# Mutating a minibinder against an EthD domain-containing protein

The target was an EthD domain-containing protein from Hypocreomycetidae.

Target sequence: MGTITTTALYPRTEGKKFDIDYYIGRHLPLAEKIWGPLGMKDWSVVAFKDDKAGNKPLYRYKVVSRWTSIDAIKKATTTAEGKAVLDDAVNYTDEVPIVLVGEENWSKSVDLARD

Starting binder sequence: DEDEEIEEMFEEGEEKLEELEDPGEENEEFTELLSSYRSAIDDYLEEAEEPPDGDERRRRARRRQALILLMQAVNYTDPPENQ

Folding the sequences together gives this model.
């Protein structure tokens, strides 16, 4: 069984904001404190780049977290013990992300070898 | 309008969730998963209305959280079938 993941994609919507400094400096430490013991194993944040013409991407950020199980995600997001992390969203964004839950069943690291 | 946008997204998500719940589902863990998400969604929607005449920013934030939970439930439990 592969690693269980959550992925959040935050769109770039006119007039809406995302406070990345708060997210990294306050929100993610809160998530580590509360969701870590509930099964969140790690997180990563991708900041999408402008194209070469300077056009803004359709999405601002992608956030991926890995979890010990689907039940852990359920408990973290549907019970009072984990609720504070969700409630904190008002402090960094008024966007509605696209949220996906998945299982990483295929992966491989490709090493560069020199003779 | 944000209120109308969220309501439309909710209607779409509810339709998908109902499709997932409709059959005589025998998987007890799946049924409990959906029930947990519905309960949390209802809690956020209730909180959005709790202070009457309340803070619109807070009301909308609670409705956004309910929508996010709905999307999570649908996307976790929606099989990758040809639609």
């Amino acid at each position: 069984m592969g690693t269980i993941t959550t992925t959040a994609l935050y769109p770039r919507t006119e007039g809406k904001k995302f406070d990345i400094d708060y997210y990294i400096g306050r929100h993610l430490p809160l998530a580590e404190k509360i969701w870590g013991p509930l099964g969140m194993k790690d997180w990563s944040v991708v900041a999408f780049k402008d194209d070469k013409a300077g056009n803004k991407p359709l999405y601002r950020y992608k956030v991926v977290s890995r979890w010990t199980s689907i039940d852990a995600i359920k408990k973290a997001t549907t019970t009072a013990e984990g609720k504070a992390v969700l409630d904190d969203a008002v402090n960094y964004t008024d966007e509605v992300p696209i949220v996906l839950v998945g299982e990483e069943n295929w992966s491989k690291s490709v090493d560069l070898a020199r003779d | 309008d944000e209120d109308e946008e969220i309501e439309e997204m909710f209607e779409e998500g509810e339709e998908k969730l109902e499709e997932l719940e409709d059959p005589g589902e025998e998987n007890e863990e799946f049924t409990e998963l959906l029930s947990s998400y519905r309960s949390a969604i209802d809690d956020y929607l209730e909180e959005a209305e709790e202070p009457p005449d309340g803070d619109e920013r807070r009301r909308r934030a609670r409705r956004r959280q309910a929508l996010i939970l709905l999307m999570q439930a649908v996307n976790y439990t929606d099989p990758p079938e040809n639609q």

All structures and binding changes here were computed rather than measured, and reflect how a structure prediction model judged each variant's interface.

## Step 1: E47D and M71F

With E47D and M71F, predicted affinity fell steeply. Binder E47 had formed a salt bridge with target K83, while M71 had grazed target V96, P97 and V99. Aspartate shortens the acid's reach and phenylalanine adds rigid bulk, but the variant could not be placed reliably, leaving the cause open. The starting sequence remained the working design.

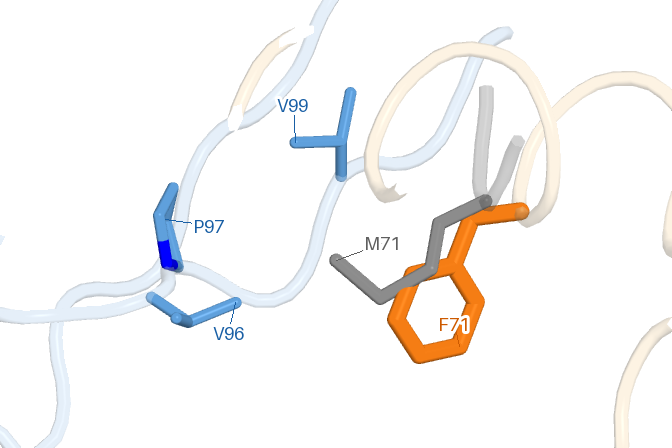
M71F overlaid on the earlier pose near target V96, P97 and V99, with the old side chain gray, the new one orange and target residues blue. Throughout, dashed lines are the polar contacts of just the one model drawn; some don't hold up in repeat predictions, and the text doesn't count them.

## Step 2: I68V and P80R

I68V with P80R outperformed the working design in silico, and both mutations were carried forward. The smaller valine, in binder helix 3, rested against target P97 as isoleucine had. Loop position 80 made no lasting target contact before or after, so the contacts did not explain the gain.

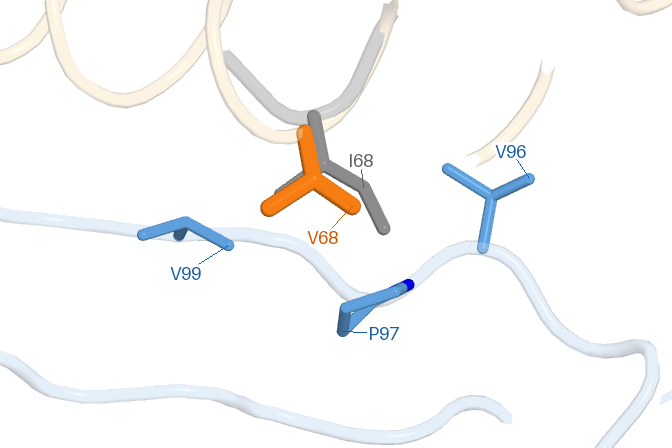
I68V beside target V96, P97 and V99.

## Step 3: Y44R and V68D

Y44R and V68D sent predicted affinity sharply down and were dropped. No dependable binding mode emerged. Binder Y44, in helix 2, had lain against target K83 and L86 and hydrogen-bonded to D87. Arginine lacks that aromatic ring, and aspartate put a charge where V68 had met nonpolar target P97; either could have been costly.

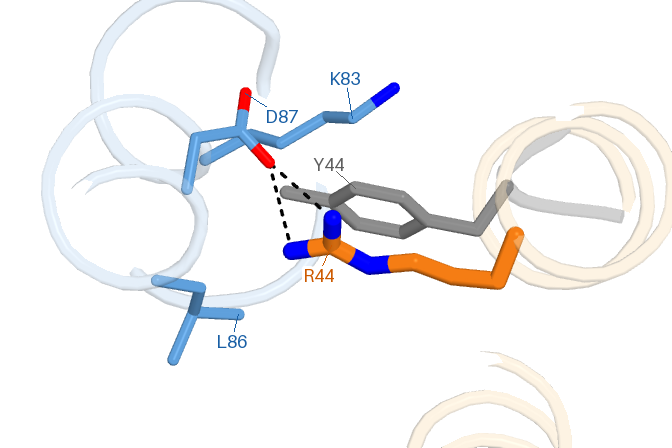
Y44R with target K83, L86 and D87.

## Step 4: R57F and P79D

The R57F and P79D variant underperformed badly in silico and was discarded, its placement on the target uncertain. Binder R57 had leaned on target V90 and hydrogen-bonded to its backbone, a bond that a phenylalanine side chain cannot make. P79 had no persistent target contact, though replacing it might have altered the binder's loop.

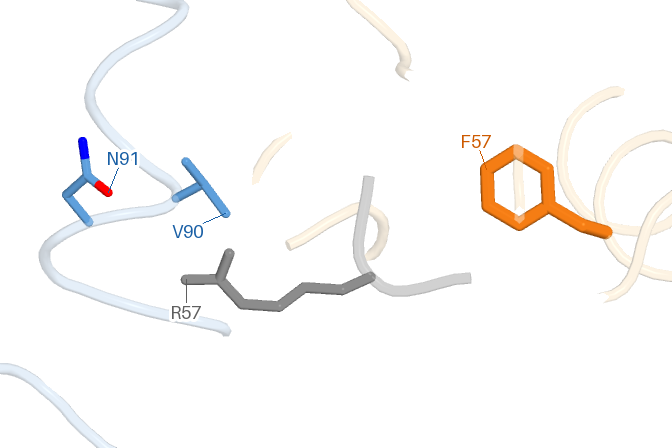
R57F overlaid on the earlier pose near target V90 and N91.

## Step 5: S36A and Q72L

A large fall in predicted affinity followed S36A and Q72L, so the working design stood. Binder position 36 kept target K74 but lost T78. Position 72 kept target V99 but lost V101 and its hydrogen bond to T77. The binder also shifted, taking Y44 off target L86. The loss may have reflected this rearrangement more than either side chain alone.

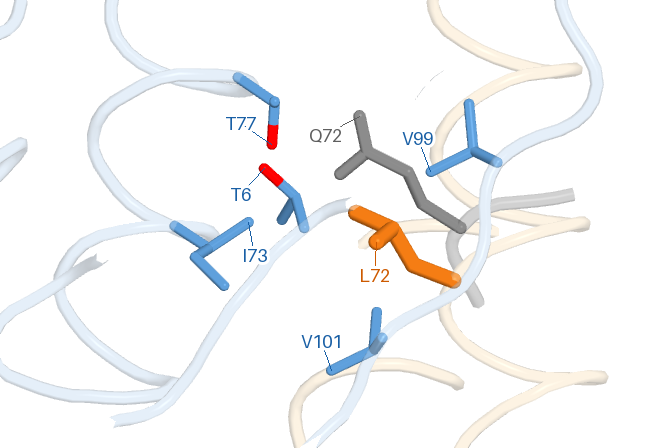
Q72L among target T6, I73, T77, V99 and V101.

## Step 6: Y44G and Y76H

Y44G with Y76H underperformed by a wide margin in silico and was not kept. Glycine only brushed target K83, giving up the tyrosine's contacts with L86 and D87, while H76 retained target V101 but lost I70. Binder E2 gained a salt bridge to target K16, but E47 lost its bridge to K83. Reduced nonpolar coverage at both mutated sites was a plausible cause.

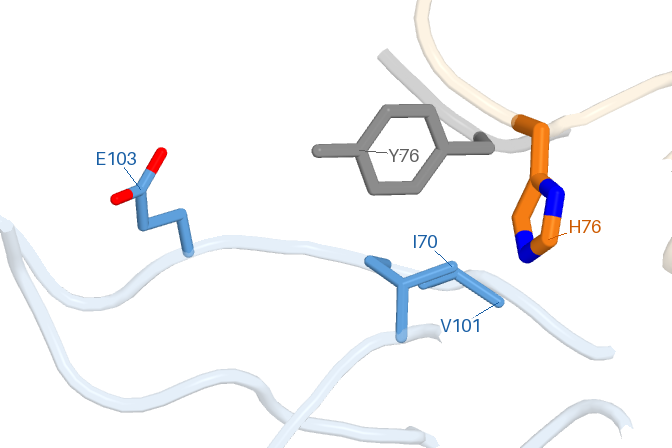
Y76H near target I70, V101 and E103.

## Step 7: Y44D and R80W

Predicted affinity plunged with Y44D and R80W, and the pair was set aside. The model found no convincing complex. Binder R80 had no regular target contact to lose, whereas aspartate at 44 removed the ring and would have put a negative charge near target D87. Position 44 seemed the likelier cause, though it was not changed alone.

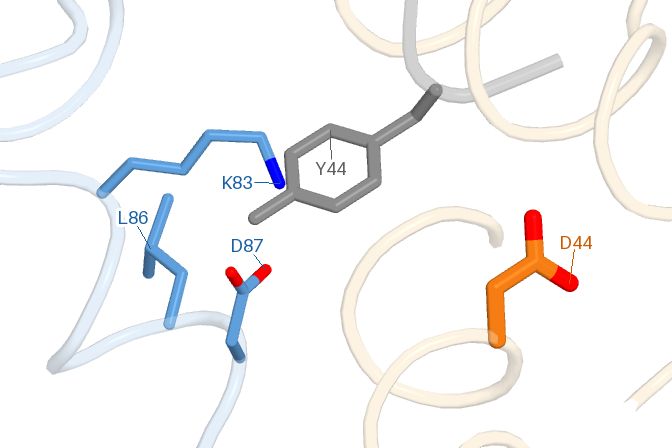
Y44D overlaid on the earlier pose near target K83, L86 and D87.

## Step 8: M71Q and Q72L

M71Q and Q72L raised predicted affinity, and the variant became the working design. Binder M71 had simply rested on target V99. Glutamine kept that contact, added I98 and hydrogen-bonded to the backbone of P97 and V99; its amide suits the free backbone groups along a strand edge. L72 lay against target T77 and V99, without the former hydrogen bond.

Since Q72L had also appeared in step 5, its effect apparently depended on the accompanying mutation. The new backbone bonds were a plausible, though unisolated, source of the gain.

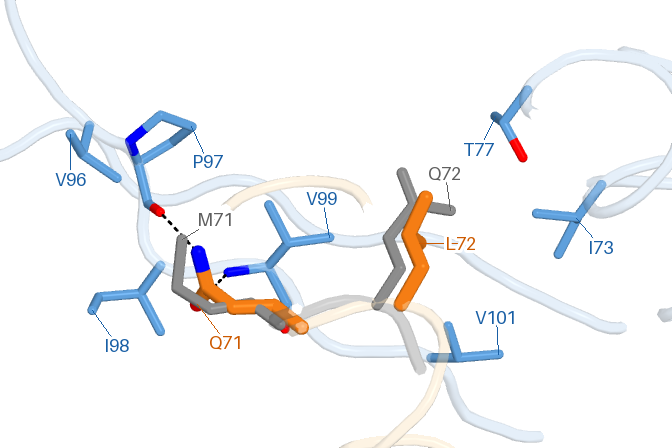
Q72L and M71Q with target I73, T77, V96, P97, I98, V99 and V101.

## Step 9: R64Y and V68L

Combining R64Y with V68L lowered predicted affinity greatly, and neither was retained. Binder Y64 added target E95 to the arginine's contacts with D94 and V96, but removed a positive charge beside this acidic loop. L68 held target V99 and lost P97, perhaps because leucine fitted differently from the β-branched valine and isoleucine. Binder I6, L33 and S36 also lost contacts.

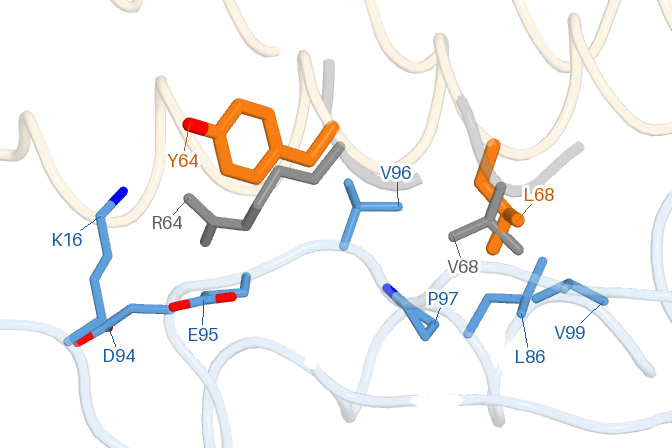
R64Y and V68L with target K16, L86, D94, E95, V96, P97 and V99.

## Step 10: A61G and Q65R

A61G with Q65R underperformed in silico, leaving the working design unchanged. Binder A61 had set its methyl group against target V90, which glycine scarcely reached. R65 gained a salt bridge to target D87 but gave up the glutamine's hydrogen bond to the L86 backbone, and binder E47 lost its bridge to K83. The new charge pair apparently could not offset these losses or glycine's tendency to loosen a helix.

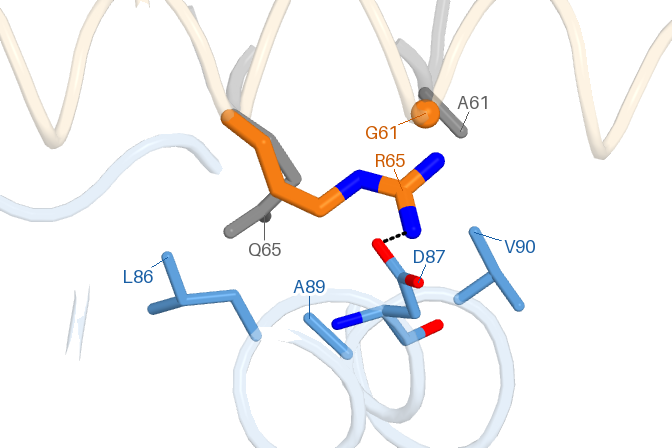
Q65R and A61G beside target L86, D87, A89 and V90.

## Step 11: L67I and Y76I

Predicted affinity rose with L67I and Y76I, and both entered the working design. Binder I67 sat on target V96 as leucine had. Y76 had by then been touching only target I70, whereas I76 reached I70, I73 and V101, suggesting that a branched aliphatic side chain suited this hydrophobic patch. Binder Y37 also regained a hydrogen bond to target T77 that had vanished in step 8. The mutations' separate shares were unknown.

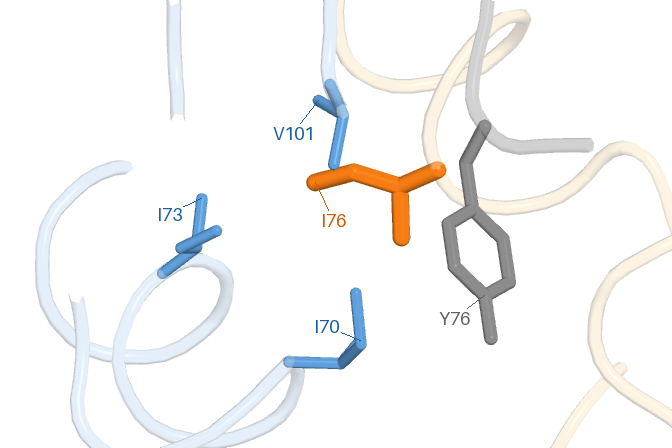
Y76I against target I70, I73 and V101.

## Step 12: M9P and S36A

For M9P and S36A, predicted affinity fell, and the variant was dropped. Binder M9, in helix 1, had touched target V96; proline lost that contact and may have distorted the helix, since it cannot donate a backbone hydrogen bond. A36 still met target T78 as serine had, making the proline the more likely cause.

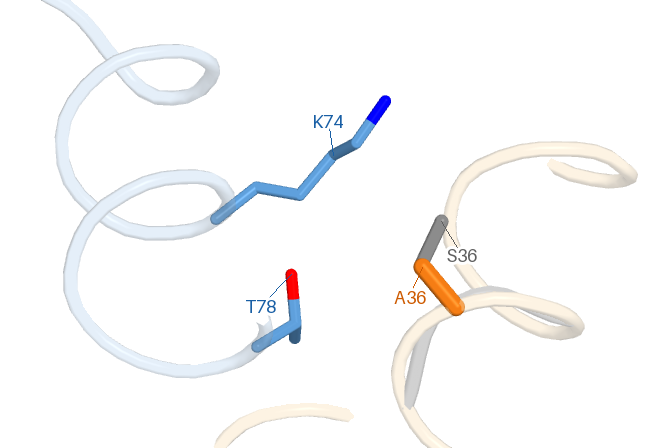
S36A next to target K74 and T78.

## Step 13: G24E and E29K

G24E and E29K left predicted affinity essentially unchanged and were not adopted. Binder loop position 24 had no sustained target contact in either form. K29 came just within reach of target D71, but formed no salt bridge. Both sites seemed too peripheral for their charges to matter much.

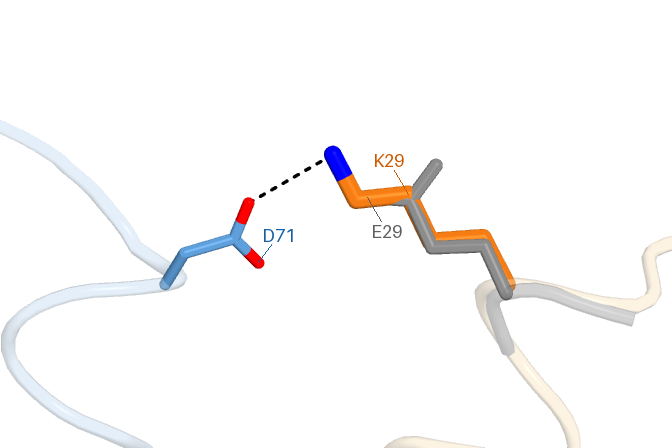
E29K near target D71.

## Step 14: D1S and L33I

The D1S and L33I variant performed on a par with the working design in silico and did not replace it. The binder's first residue stayed free of stable target contacts, and I33 lay against target K74 as leucine had. Either isomer could apparently cover the lysine's hydrocarbon stem.

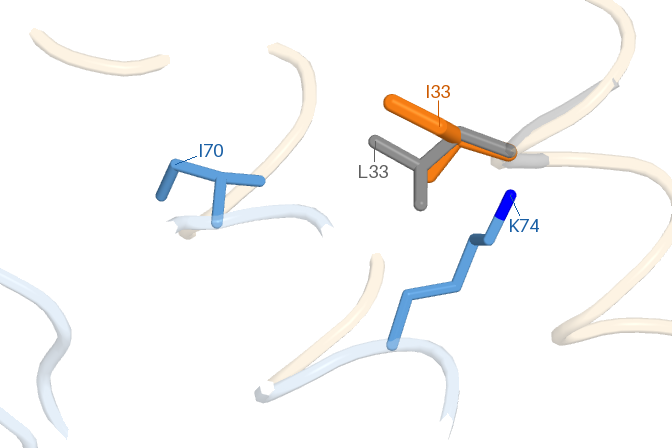
L33I beside target I70 and K74.

## Step 15: R62S and L72F

Predicted affinity held level with R62S and L72F, so the working design stayed. Serine removed a binder positive charge near target K83. F72 added target I73 and V101 to the leucine's contacts with T77 and V99, while binder Q65 lost its packing against L86. The site had room for a ring, but broader contact and less apparent repulsion brought no net benefit.

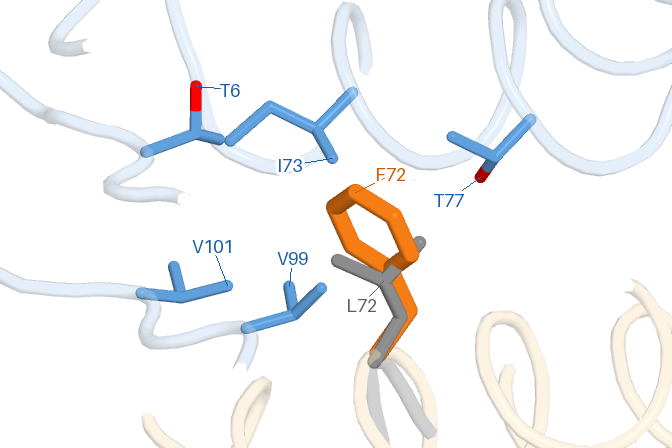
L72F among target T6, I73, T77, V99 and V101.

## Step 16: E47Q and R64Y

E47Q and R64Y underperformed in silico and were left behind. Neutral Q47 escaped the nearby negative charge of target D87 but lost the salt bridge to K83, which binder D43 took up. Y64 touched target E95 and V96 but not D94. Both variants carrying R64Y had now fallen short, consistent with the acidic loop preferring arginine, although each had a second mutation.

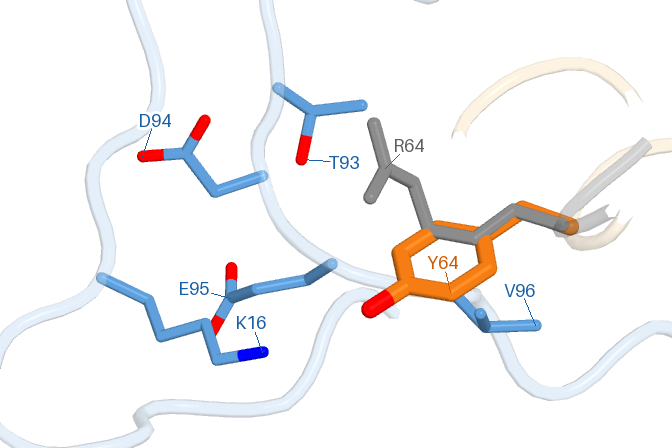
R64Y with target K16, T93, D94, E95 and V96.

## Step 17: S36A and I76L

S36A with I76L made no clear difference to predicted affinity, and the working design was retained. Binder A36 touched target K74 as well as T78, and L76 covered I70, I73 and V101 just as isoleucine had. The serine hydroxyl thus seemed dispensable here, which strengthened the case against M9P in step 12.

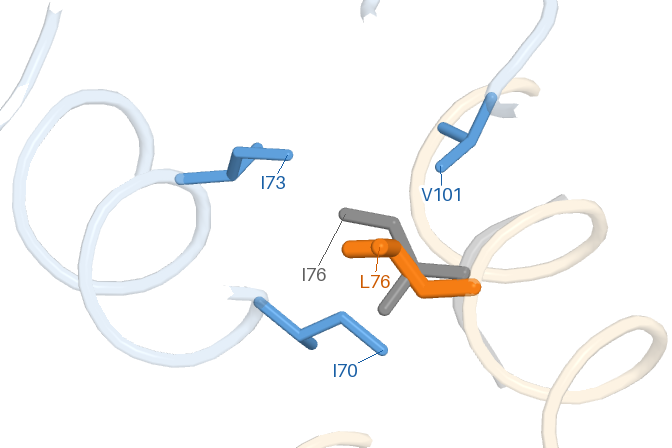
I76L against target I70, I73 and V101.

## Step 18: Y37D and Y44L

Y37D and Y44L caused a severe drop in predicted affinity and were discarded. The model could not settle on a bound arrangement. Binder Y37 had spanned target K74, T77 and T78 and hydrogen-bonded to T77, while Y44 had covered K83 and L86 and bonded to D87. Aspartate offers little nonpolar surface and leucine no hydroxyl, so helix 2 probably lost its anchors.

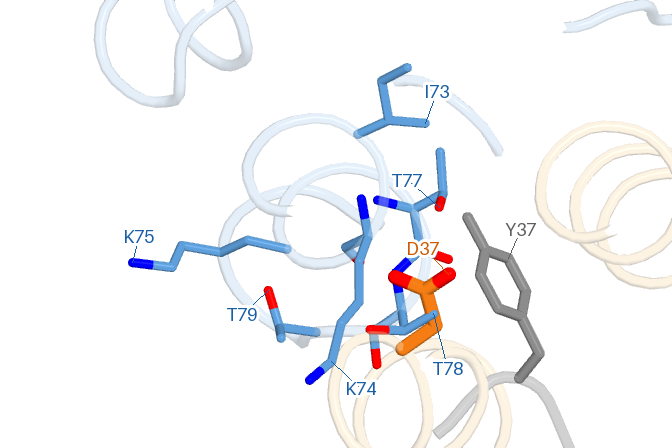
Y37D overlaid on the earlier pose near target I73, K74, K75, T77, T78 and T79.

## Step 19: Y37Q and Q65Y

With Y37Q and Q65Y, the variant heavily underperformed in silico and was not carried forward. Its position on the target was unresolved. Glutamine at binder position 37 could still hydrogen-bond but lacked the ring's broad face. Tyrosine at 65 replaced the amide that had bonded to the backbone of target L86 and may have crowded the site. Their effects could not be separated.

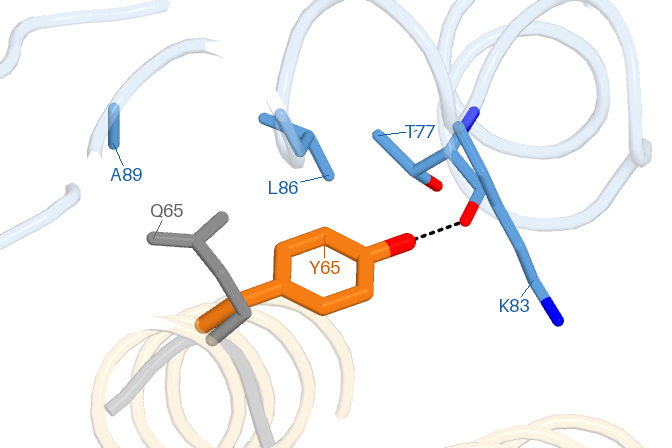
Q65Y near target T77, K83, L86 and A89.

## The final design

The best design came from step 11 and carried L67I, I68V, M71Q, Q72L, Y76I and P80R. It far outperformed the starting binder in silico, with a confidently predicted interface.

Final binder sequence: DEDEEIEEMFEEGEEKLEELEDPGEENEEFTELLSSYRSAIDDYLEEAEEPPDGDERRRRARRRQAIVLLQLAVNITDPRENQ

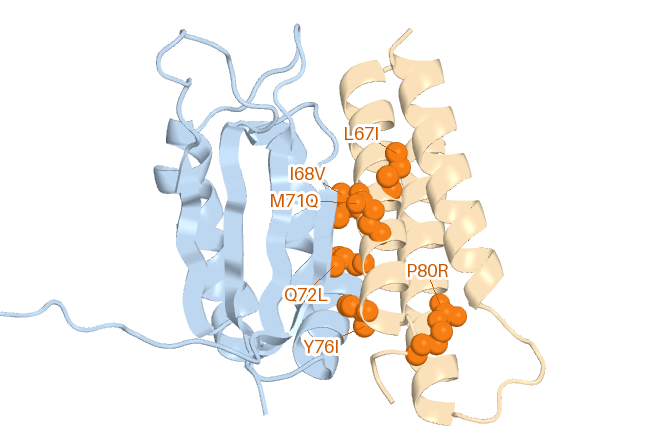
The whole final complex, with the target pale blue, the binder pale orange and side chains that differ from the start as orange spheres.

## What this target wants from a binder

Mutations came in pairs, so preferences at single positions were inferred. On binder helix 2, the predictions favored tyrosine at 37, against target K74, T77 and T78, and at 44, against K83, L86 and D87. Every variant replacing either fared far worse. They also favored keeping E47 opposite target K83.

On helix 3, the predictions favored polar side chains that bond to the target's backbone: R57 to V90, Q65 to L86, Q71 to P97 and V99, and N75, which was never varied, to V99. Nonpolar residues filled the spaces between: A61 on target V90, I67 on V96, V68 on P97, leucine or phenylalanine at 72 on T77 and V99, and isoleucine or leucine at 76 on I70, I73 and V101. Arginine at 64 appeared to suit the target's D94 and E95.

The predictions argued against glycine or proline at helical contact sites, aspartate or leucine at binder position 68, and aromatic rings in place of R57, R64, Q65 or Q71. Changes at binder positions 1, 24, 29, 33 and 62 were tolerated without net gain, and extra contacts or a new salt bridge did not by themselves ensure higher predicted affinity.